# Mutating a minibinder against a *Ralstonia insidiosa* protein

The target was the lysozyme inhibitor LprI N-terminal domain-containing protein from *Ralstonia insidiosa*.

Target sequence: MKEVWERNRLPTTTAQPAQQPSIDPWTAELARQADARIARQNAEAQTQQATIQRRSLNAGRCAELANDRNIITEWLRTAGSDADRARFRVLMQVNQSDLVRYGC

Starting binder sequence: MSGRDVSEYFREFEELLKRRSPRGPEELLALAEEMFEEHELNPTEFRAFVIILKYLLARSSGFDEEEATAFLEALEELERKAKKRRRRR

This is the structural model for those sequences.
């Protein structure tokens, strides 16, 4: 696998001597801007990949929390008093907080 | 299970907590196990119990995050055991 990436455009292998040696400030600035853009794109891609991986790892937990939410919703519909409904709303708030915590 | 039915379990468990005063996750788990066996809860009722215990745990100030995680894992193991026992019906 290492051999495949050697033909990739690694920054060091694409360093072109065509740029004159006393590099003018404009060329140096463009290179810095290109590097910054690539770094931002890579950071965004890494963030997206981390989000996907976190959801995969938490899929079982998310399914359980969704099922719990359905159960609590039924309790709210069938509660016999305002005191019970208030209690079940607290349960729903905790369930919602957990859903957010795990990226569901 | 209806919200009216679960409210009765909620009250019963709250009374047990007040009377028994569990001092940690292990004692709370043992109390939960006693309630499960005493009431012969079916899987739906047991799930309701787990939901109640998770939220009571979240309201308790006596457990750190590792203890809370261990408690929840132990509840899941208890649920699996209860499922196996129910085959005898």
């Amino acid at each position: 696998m290492k051999e495949v990436w050697e033909r990739n455009r690694l920054p060091t292998t694409t360093a072109q001597p065509a740029q004159q040696p006393s590099i003018d400030p404009w060329t140096a600035e463009l290179a810095r801007q290109a590097d910054a853009r690539i770094a931002r794109q890579n950071a965004e891609a890494q963030t997206q990949q981390a989000t996907i991986q976190r959801r995969s790892l938490n899929a079982g937990r998310c399914a359980e929390l969704a099922n719990d939410r359905n159960i609590i919703t039924e309790w709210l519909r069938t509660a016999g008093s305002d005191a019970d409904r208030a209690r079940f709303r607290v349960l729903m708030q905790v369930n919602q907080s957990d859903l957010v915590r795990y990226g569901c | 299970m209806s919200g009216r039915d679960v409210s009765e379990y909620f009250r019963e468990f709250e009374e047990l907590l007040k009377r028994r005063s569990p001092r940690g996750p292990e004692e709370l788990l043992a109390l939960a196990e006693e309630m499960f066996e005493e009431h012969e809860l079916n899987p739906t009722e047991f799930r309701a119990f787990v939901i109640i215990l998770k939220y009571l745990l979240a309201r308790s100030s006596g457990f750190d995050e590792e203890e809370a995680t261990a408690f929840l894992e132990a509840l899941e193991e208890l649920e699996r055991k209860a499922k196996k026992r129910r085959r005898r019906r």

All structures and binding outcomes here were predicted by computer, not measured.

## Y55->R + R59->L

In binder helix 3, Y55 lay against target L91, while R59 grazed target V90. With Y55->R + R59->L, the modelled complex seemed much more loosely bound, and the starting binder remained the working design. No reliable pose emerged, but a charged arginine was probably a poor partner for the target's nonpolar leucine.

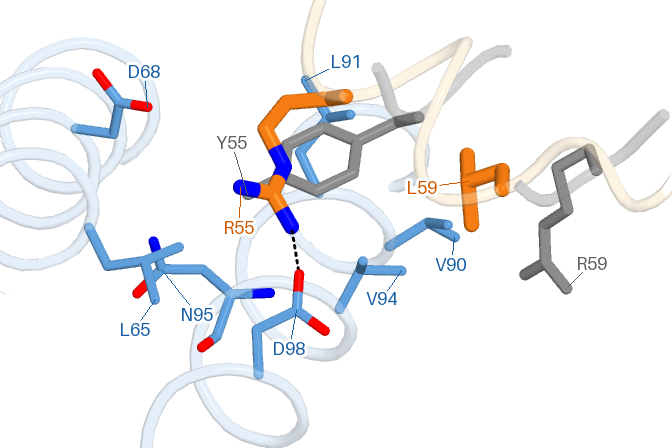
Y55->R + R59->L near target V90, L91 and V94, with old side chains gray, new ones orange and target residues blue. Dashes in these pictures mark polar contacts in a single prediction; only those that persist from model to model count as bonds in the text.

## R47->K + Y55->F

Binder R47 formed salt bridges with target E64 and D68, and binder Y55 rested on target L91. With R47->K + Y55->F, the binder was expected to bind far less tightly, so the pair was dropped. Its placement was uncertain. Both mutations were conservative, suggesting that a positive charge and an aromatic ring were not the whole requirement.

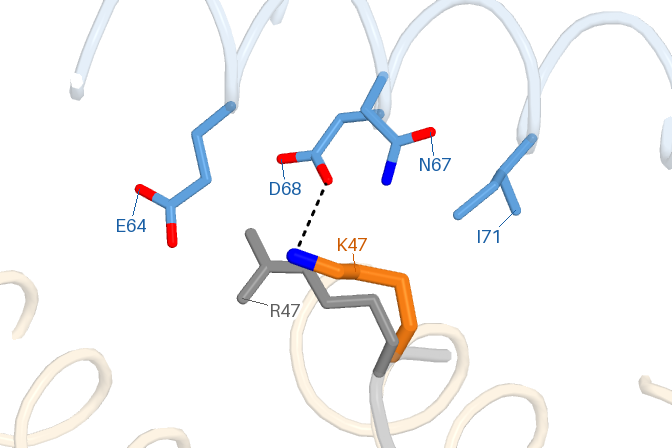
R47->K beside target E64, N67, D68 and I71.

## I51->H + R59->H

Binder I51 nestled among target D68, I71, I72 and W75, whereas binder R59 only brushed target V90. As a variant of the working design, I51->H + R59->H was predicted to be a much weaker binder and was discarded. No dependable arrangement was found, though a polar histidine may have suited the isoleucine's largely hydrophobic site poorly.

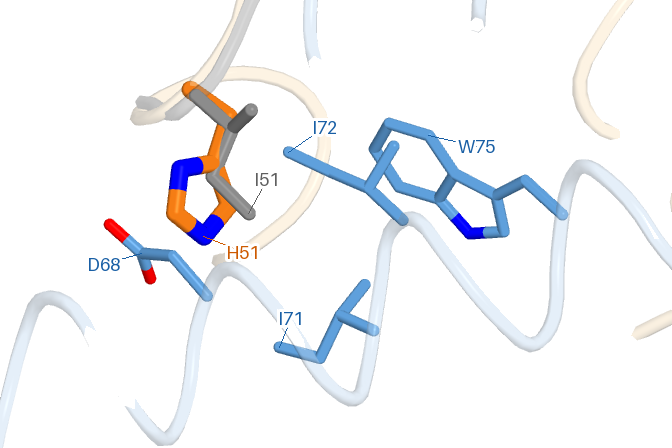
I51->H, laid onto the earlier design's pose, among target D68, I71, I72 and W75.

## E14->V + K54->R

E14 in binder helix 1 made a salt bridge with target R87, as K54 in helix 3 did with target D68. Given E14->V + K54->R, the binder was predicted to bind worse, and the working design stood. The new contacts were unclear. Valine could not replace the glutamate's charge, although the bulkier arginine may also have contributed.

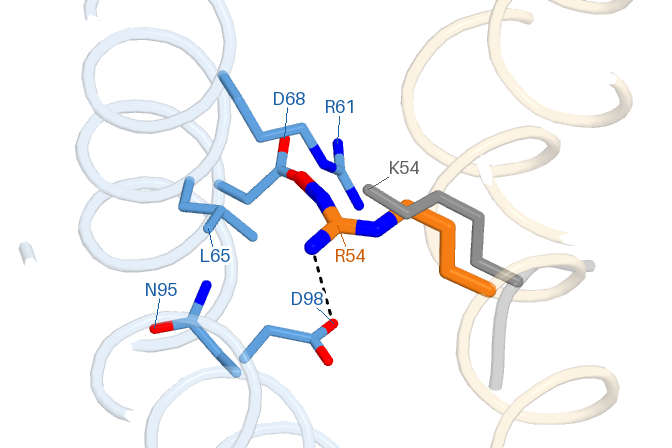
K54->R near target D68, N95 and D98.

## R47->Y + R59->Y + E65->R

Binder R47 paired with target E64 and D68, R59 skimmed target V90, and E65 in helix 4 paired with target R101. With R47->Y + R59->Y + E65->R, the computed complex seemed far more loosely bound, and the mutant was set aside. Its pose was unresolved, but removing a positive charge from an acidic patch and adding one near an arginine plausibly spoiled the charge match.

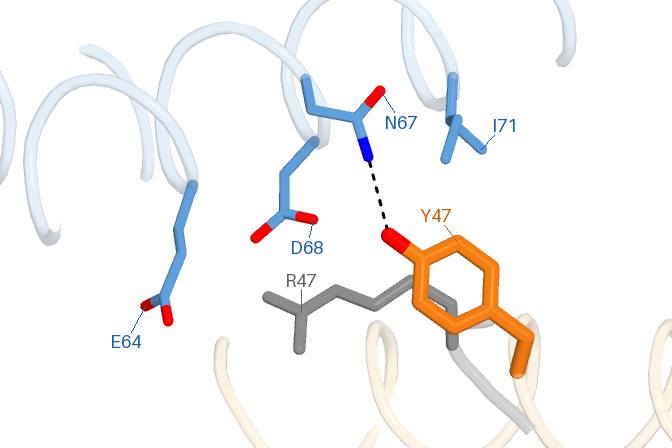
R47->Y beside target E64, D68 and I71.

## A48->V + K54->M + R59->H

Along binder helix 3, A48 touched target W75, K54 bridged to target D68, and R59 lightly met target V90. With A48->V + K54->M + R59->H, the binder was expected to bind much less tightly, and none was kept. The mutant could not be placed reliably. Valine may have crowded the tryptophan, and neutral methionine could not form a salt bridge.

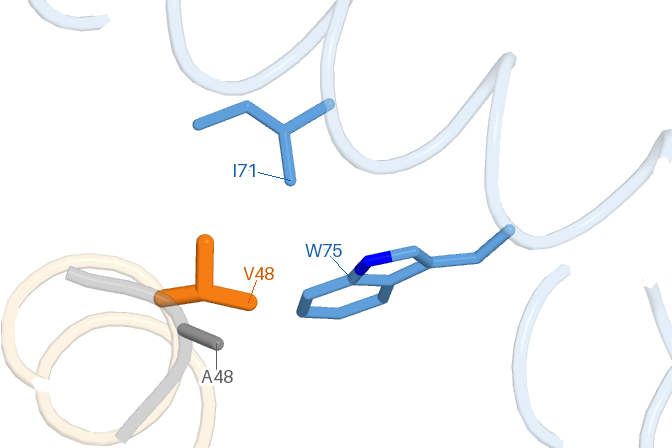
A48->V, laid onto the earlier design's pose, beside target I71 and W75.

## T69->D + L72->Y

Neither T69 nor L72, both in binder helix 4, touched the target consistently. T69->D + L72->Y was predicted to be a stronger binder than the working design, and took its place.

Binder D69 formed a salt bridge with target R101, while binder Y72 hydrogen-bonded to target D98 and lay against both it and target Y102. Elsewhere, binder R47 gained contact with target I71, and binder K54 gained a bridge to target D98. The pair probably helped by extending the interface, though their separate shares were unknown.

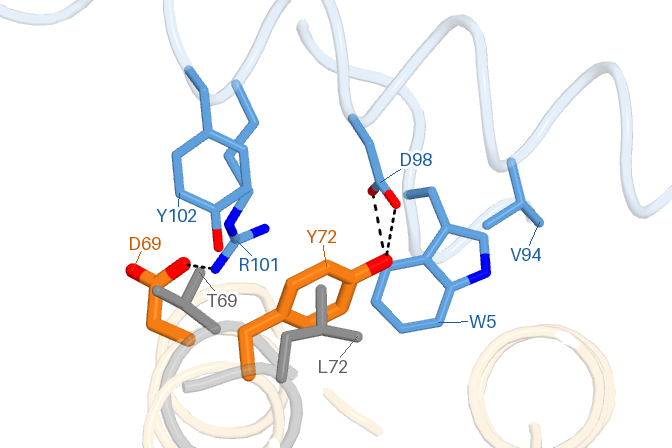
T69->D + L72->Y near target D98, R101 and Y102, with the old binder laid onto the new pose.

## E65->Q + D69->E + Y72->D

Binder E65 now had no regular partner, D69 paired with target R101, and Y72 engaged target D98 and Y102. Given E65->Q + D69->E + Y72->D, the binder was predicted to bind far worse, so the working design was unchanged.

Binder E69 kept the bridge to target R101, which Q65 only grazed. Binder D72 scarcely reached target Y102, and binder K54 lost its bridge to target D98. Replacing a broad ring with a short acid near that aspartate was the likeliest cause.

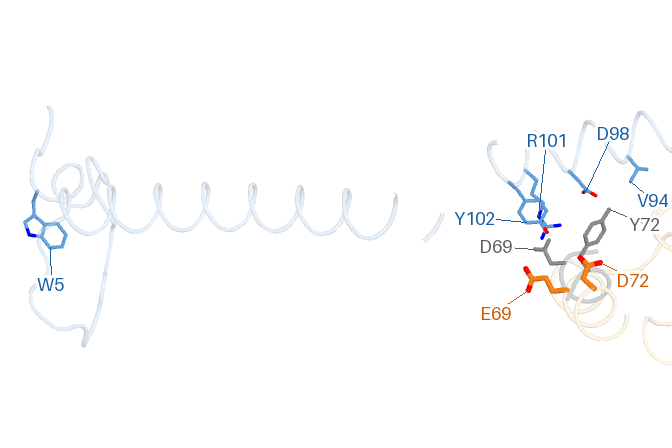
D69->E + Y72->D near target D98, R101 and Y102.

## S7->G + Y55->F

Binder S7 in helix 1 brushed target D84, and binder Y55 covered target V90 and L91. With S7->G + Y55->F, the modelled complex seemed much more loosely bound, and the pair was rejected. No trustworthy pose resulted. A second loss involving Y55->F hinted that the tyrosine hydroxyl mattered, but glycine could also have destabilized helix 1.

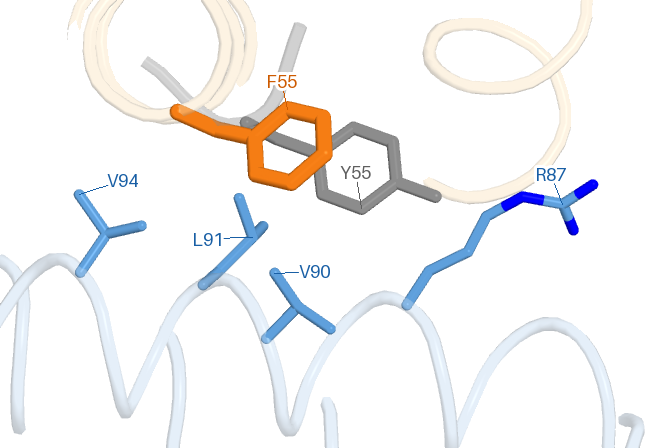
Y55->F beside target R87, V90, L91 and V94.

## S7->G + L17->V + A74->G

Binder S7 lightly touched target D84, while L17 in helix 1 and A74 in helix 4 had no lasting target contacts. With S7->G + L17->V + A74->G, the binder was expected to bind far less tightly, and the mutations were dropped.

Contacts at those positions were unchanged, but the pose shifted, and binder M1 and G3 lost backbone hydrogen bonds to target W75 and T78. All three replacements had lower helix propensity, so the harm may have come through the binder's fold.

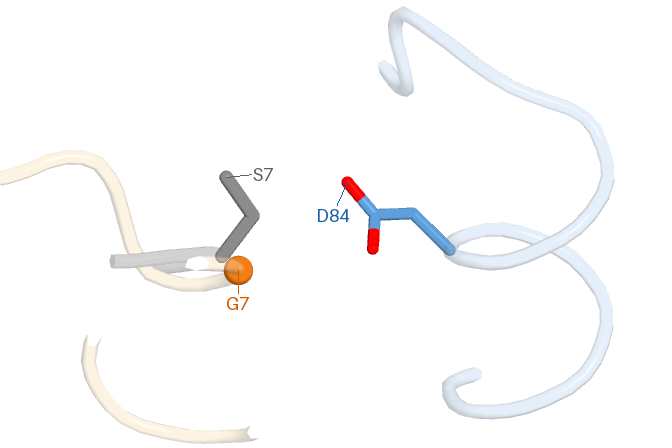
S7->G beside target D84.

## G3->E + I51->L + E76->K

The backbone of binder loop residue G3 hydrogen-bonded to target T78. Binder I51 sat among target D68, I71, I72, W75 and L91, and binder E76 paired with target R61. As a variant of the working design, G3->E + I51->L + E76->K was predicted to be a far weaker binder and was not retained. With the pose uncertain, lost loop flexibility, leucine's different branching and the charge reversal all remained possible causes.

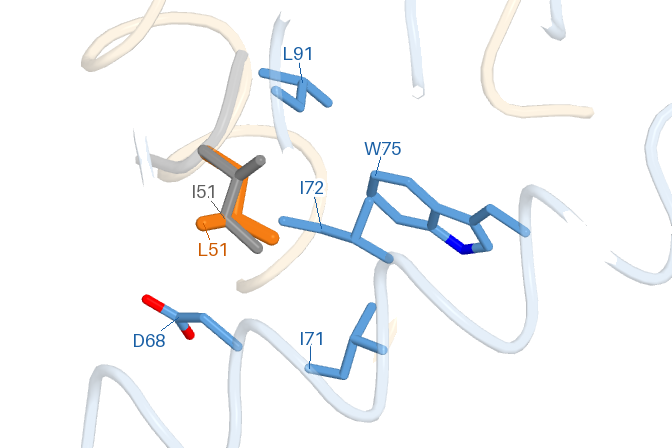
I51->L among target I71, I72, W75 and L91.

## T44->S + R47->K + F63->R

Binder R47 bridged to target E64 and D68 and touched target I71. Binder T44 in helix 3 and F63 in a loop had no consistent target partners. Given T44->S + R47->K + F63->R, the binder was predicted to bind better, and it became the working design.

Binder K47 kept both bridges and the I71 contact, S44 stayed unengaged, and R63 approached the like-charged target R101. The pose shifted: binder F10 reached target W75, A58 met target V94, and E65 paired with target R101. These gains apparently outweighed losing the backbone bonds of binder M1 and G3 and the bridge from K54 to target D98, though no single mutation could be credited. Lysine's acceptance here cast further suspicion on Y55->F in the earlier pairing.

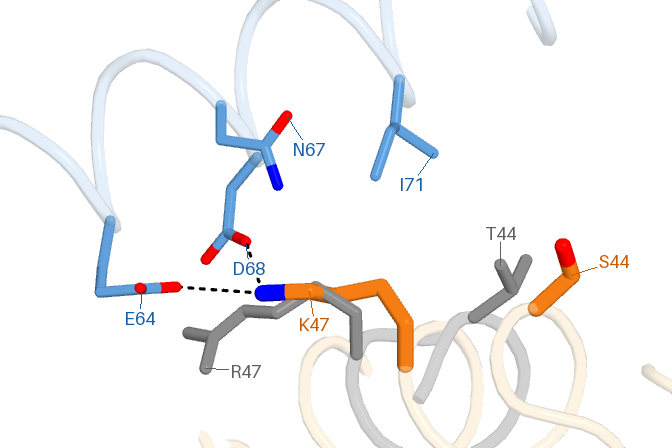
T44->S + R47->K with target E64, N67, D68 and I71.

## G3->P + F10->W

Binder G3 no longer held the target, while F10 in helix 1 fitted against target W75, R87, F88 and L91. With G3->P + F10->W, the computed complex seemed far more loosely bound, and the pair was discarded.

Binder P3 touched target W75, T78, A79 and F88, but W10 kept only target R87 and L91, and binder E65 lost its salt bridge. The larger ring may have fitted poorly, or proline may have distorted the loop.

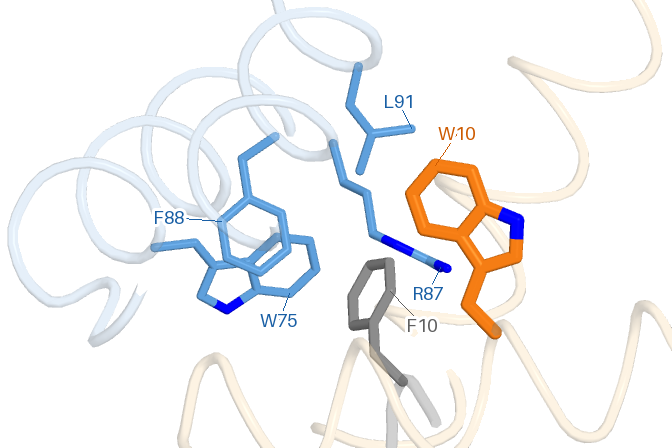
F10->W among target W75, R87, F88 and L91.

## E73->A + E76->R

In binder helix 4, E73 grazed target R61, while E76 bridged to it and lay against target E64. With E73->A + E76->R, the binder was expected to bind much less tightly, so the working design stood.

Binder A73 made no regular contact, and R76 paired with target E64 instead. Farther away, binder F10 lost target W75 and F88, and binder I51 lost target L91. The new charge pairing probably came at the expense of hydrophobic packing.

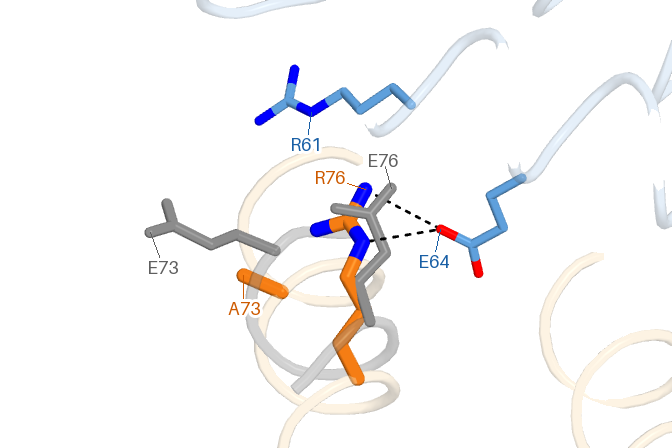
E73->A + E76->R near target R61 and E64.

## R63->K + D69->T

Binder R63 lay near target R101, while binder D69 now bridged to target R61 and hydrogen-bonded to target Y102. R63->K + D69->T was predicted to be a much weaker binder than the working design and was set aside.

Binder K63 only skimmed target R101, T69 disengaged, and binder E65 and E76 lost their salt bridges. Threonine had also been idle in the starting design, pointing to the missing aspartate as the likelier cause.

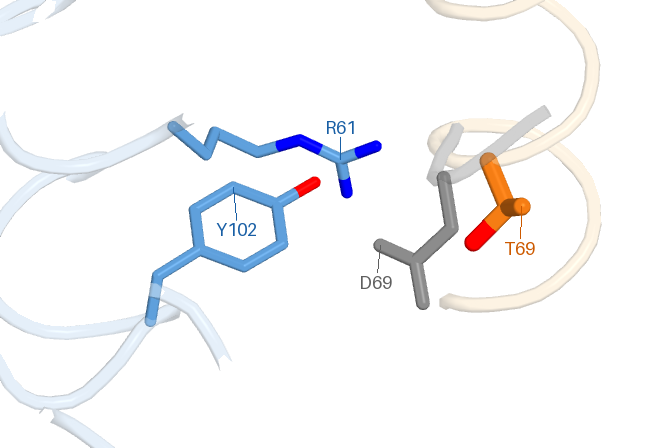
D69->T near target R61 and Y102.

## I51->W + R63->G + E79->R

Binder I51 contacted target D68, I72, W75 and L91. Binder R63 and, in helix 4, E79 sat near like charges, target R101 and E64 respectively. Given I51->W + R63->G + E79->R, the binder was predicted to bind far worse, and the mutant was rejected.

Binder G63 and R79 made no lasting contacts. Binder W51 additionally reached target V94, but A58 lost that residue and K54 lost its bridge to target D68. The bulky tryptophan may have displaced its neighbors, outweighing any relief from repulsion.

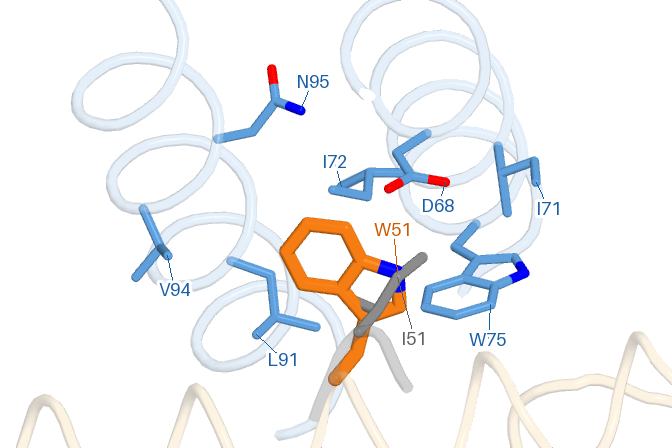
I51->W among target D68, I72, W75, L91 and V94.

## The final design

The best design combined T44->S + R47->K + F63->R + T69->D + L72->Y. It had a confidently modelled interface and was predicted to bind far more tightly than the starting binder.

Final sequence: MSGRDVSEYFREFEELLKRRSPRGPEELLALAEEMFEEHELNPSEFKAFVIILKYLLARSSGRDEEEADAFYEALEELERKAKKRRRRR

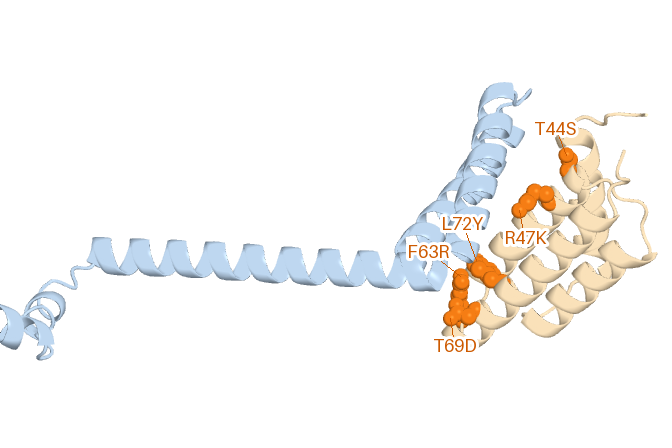
The final complex, with the target pale blue, the binder pale orange and side chains that differ from the start as orange spheres.

The predictions favored a closely fitted hydrophobic center. Binder V6, F10, A48 and I51 gathered around target W75 and nearby I72, F88 and L91, while binder Y55 and A58 covered target V90, L91 and V94. Mutants that changed the size, shape or polarity of binder positions 10, 48, 51 or 55 all fared much worse, although no mutation was tested alone.

Around that center, the predictions favored complementary charges: positive side chains at binder 47 and 54 for the target's E64 and D68 patch, and acids at binder 14 for target R87, 65 for target R101, and 69 and 76 for target R61. Tyrosine at binder 72 offered both a ring for target Y102 and a hydrogen bond for target D98. The changes to avoid appeared to be removing or reversing those charges, putting glycine into helices, and enlarging central side chains, even when doing so added contacts.